# Nanobody mutations against a bacterial acyl-CoA thioesterase

The target is a bacterial acyl-CoA thioesterase: MNKKAPRPIELKEPIHRLAYRVIYGDTDTGGVVYYGNYLRFFEIGRTEFLRSMLKTSYRDLEDKGLILPASEVYCRYKAPANYDDLLEISTSLEKSSKFSIRFHYLIHRLCDHRLLVRGYTVHAATDRSGHLTSIPKDFQTALADICNS

Starting nanobody, numbered sequentially: QVQLVESGGGLVQAGGSLRLSCAASRRTFSLSDMAWFRQAPGKEREFVAKIDLRDGSTTYGDSVKGRFTISRDNAEYLVYLQMDSLKPEDTAVYYCAARRLKPRYGFLEVFYYWGQGTQVTVSS

Folding the sequences together gives this model.
Amino acid sequence: MNKKAPRPIELKEPIHRLAYRVIYGDTDTGGVVYYGNYLRFFEIGRTEFLRSMLKTSYRDLEDKGLILPASEVYCRYKAPANYDDLLEISTSLEKSSKFSIRFHYLIHRLCDHRLLVRGYTVHAATDRSGHLTSIPKDFQTALADICNS
Amino acid sequence: QVQLVESGGGLVQAGGSLRLSCAASRRTFSLSDMAWFRQAPGKEREFVAKIDLRDGSTTYGDSVKGRFTISRDNAEYLVYLQMDSLKPEDTAVYYCAARRLKPRYGFLEVFYYWGQGTQVTVSS
Repeated sequence: MNKKAPRPIELKEPIHRLAYRVIYGDTDTGGVVYYGNYLRFFEIGRTEFLRSMLKTSYRDLEDKGLILPASEVYCRYKAPANYDDLLEISTSLEKSSKFSIRFHYLIHRLCDHRLLVRGYTVHAATDRSGHLTSIPKDFQTALADICNS
Repeated sequence: QVQLVESGGGLVQAGGSLRLSCAASRRTFSLSDMAWFRQAPGKEREFVAKIDLRDGSTTYGDSVKGRFTISRDNAEYLVYLQMDSLKPEDTAVYYCAARRLKPRYGFLEVFYYWGQGTQVTVSS
């Protein structure tokens, strides 16, 4: 039997956590979150990670000419979320390089802490024209510094 | 710095009982709820039990429901986990946790305060 599983998705400190209430617009006819919407929950998580842990935003980075499009997404669904569930979105930085950033995510239901979703996203650094570029050195330093906490 | 201190772990035979205690400060004890989590080697953190310190309501993980009881002593700032009918599968490091939801922008941030953990080993 071949061992082809990727490394486990584990969060590393610092971990940003926020609570998100599932609204009707997140769900299908049966009140279950449509599976594609978990990618938007990941986006909320990494957006607030940047604000909280790195004191910056996607807008600030884009104003300086750094665009971070997603190049990879992985999402593993363990259990459904329902309308009006309060979700805990946990986000951490797994690694960064000169050219990319990888975030890891766990989504739990807050009331019983059941794991609902785990995943990751990888973001390539590009300029405004979409050409691959290096992450600015001051931002590379900031990413490294938060991992030393 | 405010910390949570667990005690009462140890070695116990299957079918036995054990009571864990979590000592908190007055400031920590005023948070919205307190909980127990556990982690066995190589496994993800698992929710065990929660008590809401405002109304006393409790919630249990499916694997421990009916066997474990969370309770509190407000005067001494203690939270307990009574563990009965223990199984080898209950072997783990048990962590006391306290959490708070704080408003931030248009969402709530979740803050946890964690104890150092106490080992529980259940032999067959």

All structures here were computed, and the binding outcomes rest on those models rather than on measurements.

## CDR3 near target Leu110 and His113

Given Phe29 to Ser and Arg99 to Leu, the binder was predicted to bind better. Position 29, in CDR1, made no stable contact either way. In CDR3, Arg99 had hydrogen-bonded to target His113 and the Leu110 backbone, whereas leucine only grazed them. Binder Lys50, in CDR2, picked up those bonds, perhaps because the shorter side chain made room. This became the current lead.

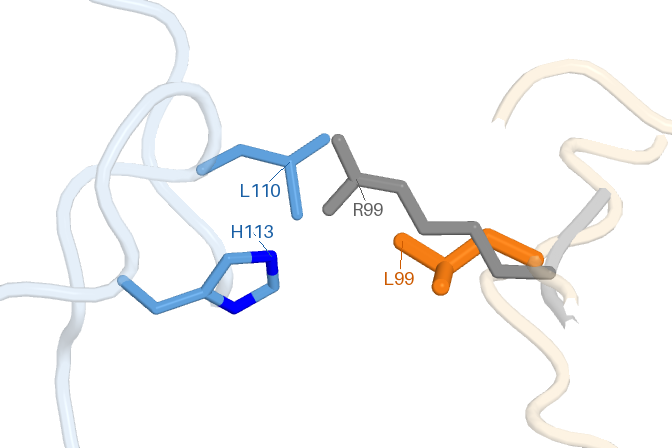
Arg99 to Leu beside target Leu110 and His113, with the old side chain gray, the new one orange and target residues blue. Only one of the repeated predictions is pictured each time, with dashes for its possible hydrogen bonds; the text follows the consensus of the predictions, so the two can differ.

## CDR3 along the target strand

Within CDR3, Glu109 to Ser and Val110 to Ser sharply decreased predicted affinity, leaving no reliable binding pose. Glu109 had only brushed the target, but Val110 had paired backbones with target Arg17 and packed against Arg17, Leu18 and Ala19. Small, polar serine plausibly could not replace that packing, though neither mutation was tested alone.

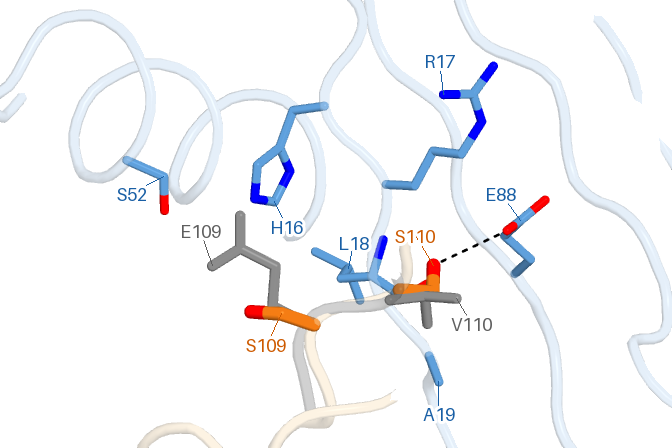
Val110 to Ser and Glu109 to Ser near target His16, Arg17, Leu18 and Ala19.

Once Leu99 to Arg, Leu101 to Phe, Leu108 to Ile and Val110 to Ile were adopted, modelled binding became far looser, with no trustworthy pose. Leu101 had rested on target Leu110, and binder Leu108 had paired backbones with target Ala19. Arg99 had been compatible with the starting pose, so extra bulk or altered branching at the other positions may have spoiled the fit.

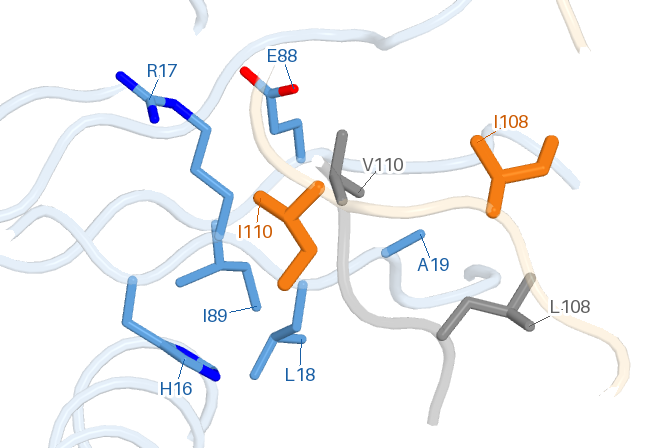
Val110 to Ile and Leu108 to Ile, overlaid on the earlier pose, near target Arg17, Leu18 and Ala19.

A variant with Lys50 to His, Glu109 to Leu, Val110 to Tyr and Tyr112 to Thr was predicted to be far less able to bind, and could not be placed reliably. Tyr112 had lain against target Arg17 and hydrogen-bonded to Glu88 and His113, a reach threonine lacks. Histidine may also have been too short for Lys50's bonds, and tyrosine too large for Val110's spot.

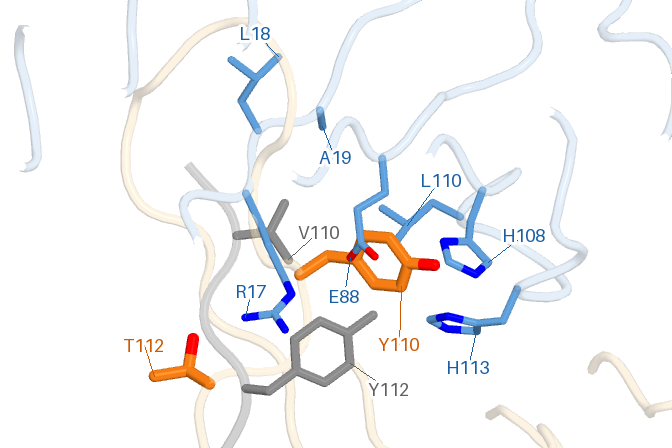
Val110 to Tyr and Tyr112 to Thr, overlaid on the earlier pose, near target Arg17, Glu88 and His113.

With Phe107 to Ser, Leu108 to Met, Glu109 to Asp and Tyr112 to Pro in place, the binder fell far behind the current lead in the prediction, without a dependable pose. Phe107 had packed against target Leu18 and Glu48. Proline removed Tyr112's ring and hydroxyl and would constrain the backbone, making it a plausible but unproven cause.

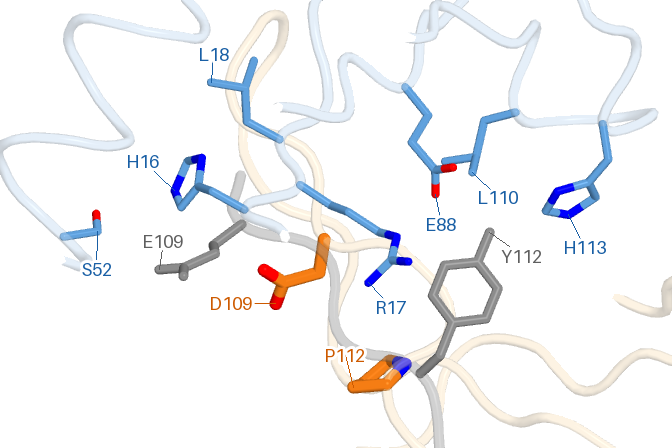
Tyr112 to Pro and Glu109 to Asp, overlaid on the earlier pose, near target His16, Arg17, Glu88 and His113.

## CDR3 beside the target helix and strand

For Leu31 to Phe and Phe107 to Val, predicted affinity was higher. Position 31, in CDR1, had no lasting target contact before or after. Val107 kept the packing on target Glu48 but lost Leu18, while binder Arg104 came near the similarly charged target Lys55. These contacts did not explain the gain, though they suggested position 107 needed no aromatic ring. Both mutations were carried forward.

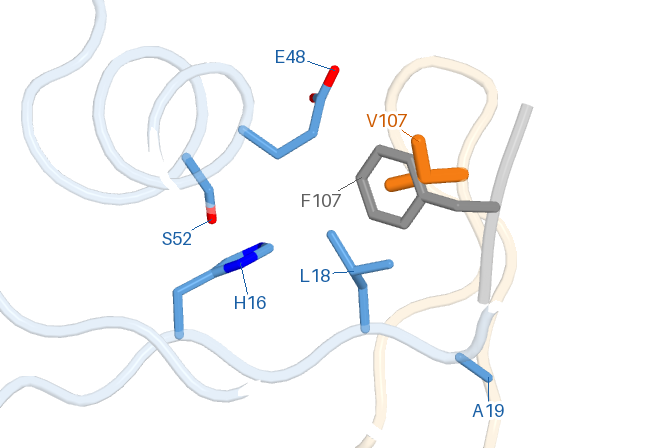
Phe107 to Val beside target Leu18 and Glu48.

Given Leu101 to Ser and Leu108 to Met, the binder was expected to bind worse. Met108 preserved the backbone bond and packing with target Ala19, but Ser101 lost contact with target Leu110. That missing hydrophobic contact was the likelier cost, and binder Arg104 trading its proximity to target Lys55 for a salt bridge with Glu48 did not make up for it.

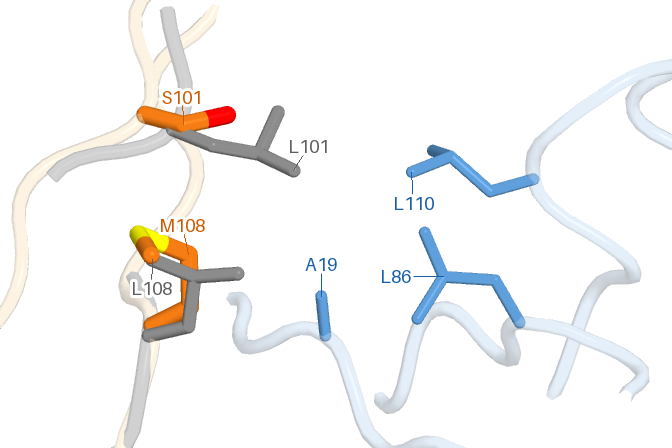
Leu108 to Met and Leu101 to Ser near target Ala19 and Leu110.

Tyr105 to Phe together with Tyr112 to Asn greatly decreased predicted affinity, and no convincing pose remained. Phenylalanine kept the ring that had touched target Arg51. Asparagine, though able to hydrogen-bond, was probably too short to span target Arg17, Glu88 and His113 as Tyr112 had.

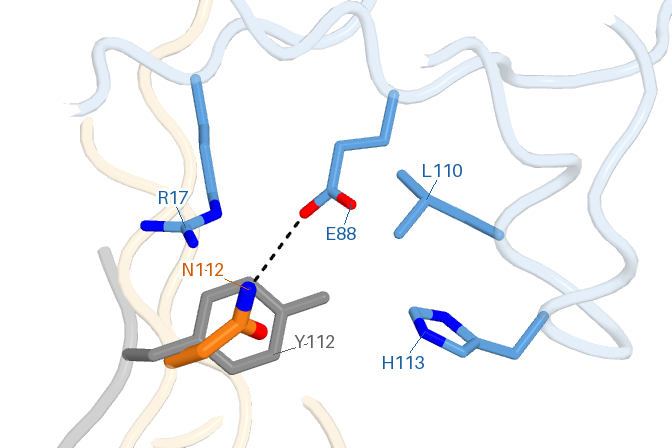
Tyr112 to Asn near target Arg17, Glu88 and His113.

## CDR2 and CDR3 around target Leu110 to His113

Once Leu53 to Ile, Gly56 to Asp, Leu99 to Ile and Tyr105 to Gly were adopted, the binder bound more tightly in the model. The CDR2 positions, 53 and 56, remained without stable target contacts. Ile99 only skimmed target His113, and Gly105 gave up the packing on target Arg51, which was evidently dispensable. Binder Lys50 gained a hydrogen bond to the target Cys111 backbone, a possible source of the improvement. The whole set entered the current lead.

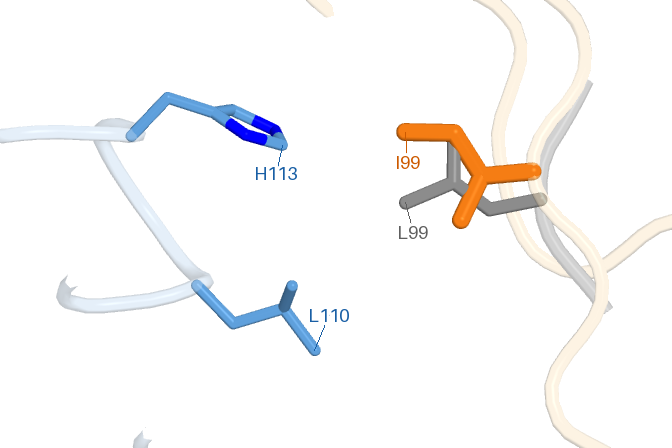
Leu99 to Ile beside target Leu110 and His113.

## CDR3 facing target His16 to Ala19

The combination of Leu101 to Phe, Leu108 to Arg, Val110 to Ala and Tyr112 to Asp was predicted to leave the binder much less able to bind, with no credible pose. Alanine offered less surface than Val110 for packing on the target strand. Aspartate replaced Tyr112's ring with a negative charge that target Glu88 might repel.

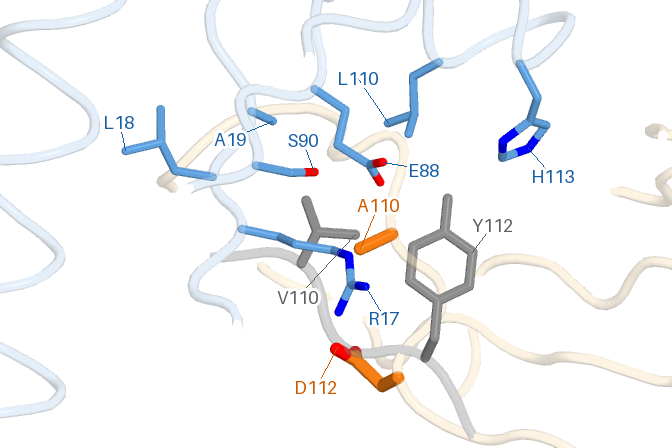
Tyr112 to Asp and Val110 to Ala, overlaid on the earlier pose, near target Arg17, Leu18, Ala19 and Glu88.

With Ser30 to Glu and Leu108 to Glu in place, the binder roughly matched the current lead in predicted binding, and neither was kept. Position 30, in CDR1, made no stable contact. Glu108 lost the packing on target Ala19 but retained the backbone bond, which apparently mattered more. Binder Arg104 again swapped target Lys55 for a Glu48 salt bridge, without net benefit.

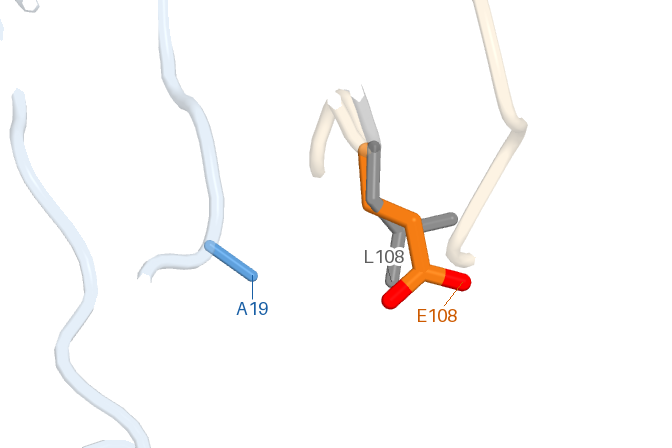
Leu108 to Glu beside target Ala19.

For Arg100 to Lys with Leu108 to Glu, computed affinity was about the same, so the current lead stood. Neither residue at CDR3 position 100 held a target contact, and Glu108 again kept only its backbone bond to target Ala19. Binder Lys50 lost its hydrogen bond to target His113 at no evident cost.

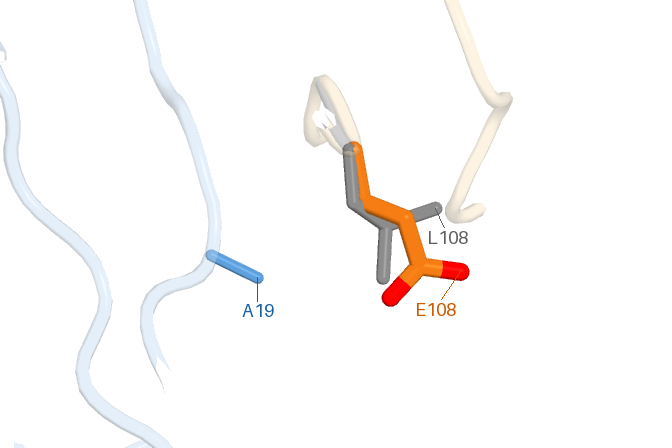
Leu108 to Glu, from the variant with Arg100 to Lys, beside target Ala19.

Given Thr59 to Ile, Leu101 to Val, Glu109 to Lys and Tyr112 to Met, the binder was expected to bind far worse, and its pose became uncertain. Thr59, in CDR2, had rested on target Asp112, and Leu101 on target Leu110. Glu109 by now hydrogen-bonded to target His16 and Ser52, which a charge reversal could disrupt. Methionine offered bulk but lacked Tyr112's ring and hydroxyl.

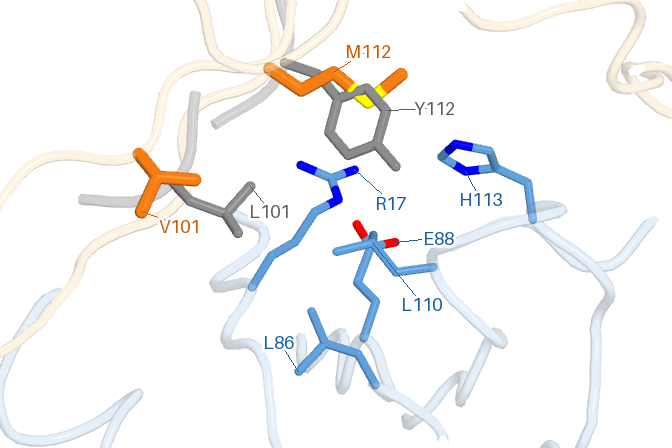
Tyr112 to Met and Leu101 to Val, overlaid on the earlier pose, near target Arg17, Glu88, Leu110 and His113.

Lys102 to Val and Val107 to Ile did not appreciably alter predicted affinity and were not retained. CDR3 position 102 had no stable contact either way, and Ile107 packed against target Glu48 as valine had, so its extra carbon seemed to add little.

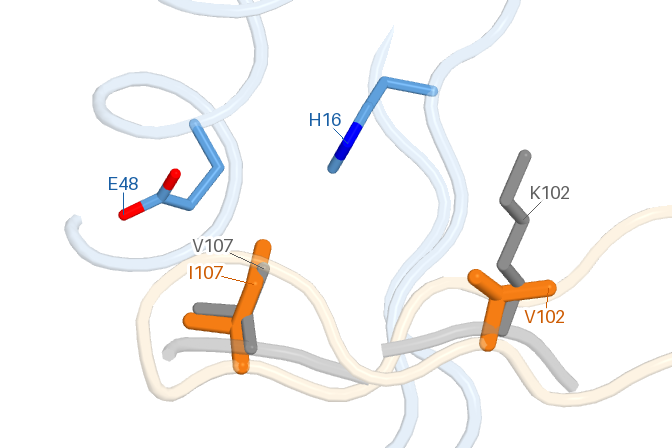
Val107 to Ile and Lys102 to Val, with target His16 and Glu48.

Once Val110 to Asp and Tyr112 to Asn were adopted, modelled binding was far looser, with no reliable pose. Aspartate put a charge where valine had packed against target Arg17, Leu18 and Ala19, and asparagine removed the neighboring aromatic contact. Either could have been responsible.

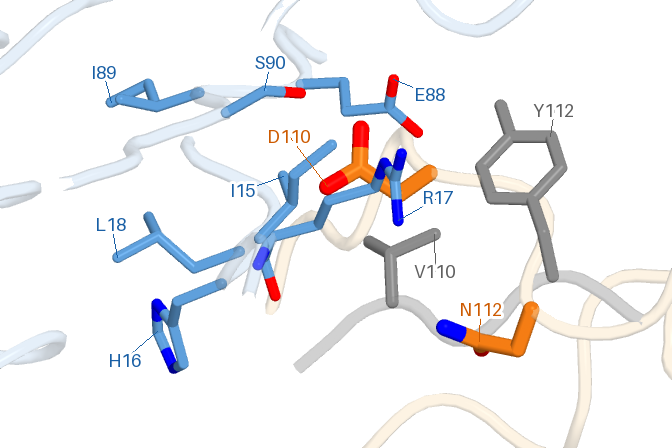
Tyr112 to Asn and Val110 to Asp, overlaid on the earlier pose, near target Arg17, Leu18 and Glu88.

## What the target wants from a binder

The best design came from round nine, with a confidently modelled interface and far better predicted binding than the start: QVQLVESGGGLVQAGGSLRLSCAASRRTSSFSDMAWFRQAPGKEREFVAKIDIRDDSTTYGDSVKGRFTISRDNAEYLVYLQMDSLKPEDTAVYYCAAIRLKPRGGVLEVFYYWGQGTQVTVSS

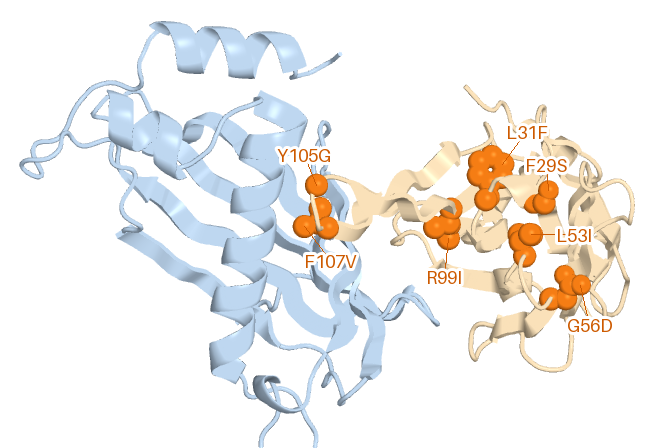
The final complex, with the target pale blue, the binder pale orange and side chains that differ from the start as orange spheres.

The predictions favor a CDR3 that pairs backbones with target Ala19 and Arg17 through binder positions 108 and 110. They favor compact, hydrophobic valine at 110, and tyrosine at 112 to reach target Arg17, Glu88 and His113. Every variant altering either lost its pose, although each carried other mutations too. Position 108 was more forgiving, accepting glutamate.

Around that core, the models favor binder Leu101 against target Leu110, Glu109 toward target His16 and Ser52, and valine or isoleucine at 107 against target Glu48. They also favor an aliphatic residue at 99, with binder Lys50 bonding to the target's Leu110 and Cys111 backbone. Binder Phe37, Phe47 and Thr59 supply packing around target Asp112 and His113.

The predictions argue against replacing binder Val110 or Tyr112, shrinking Leu101 to a polar residue, or counting on an added salt bridge to improve binding.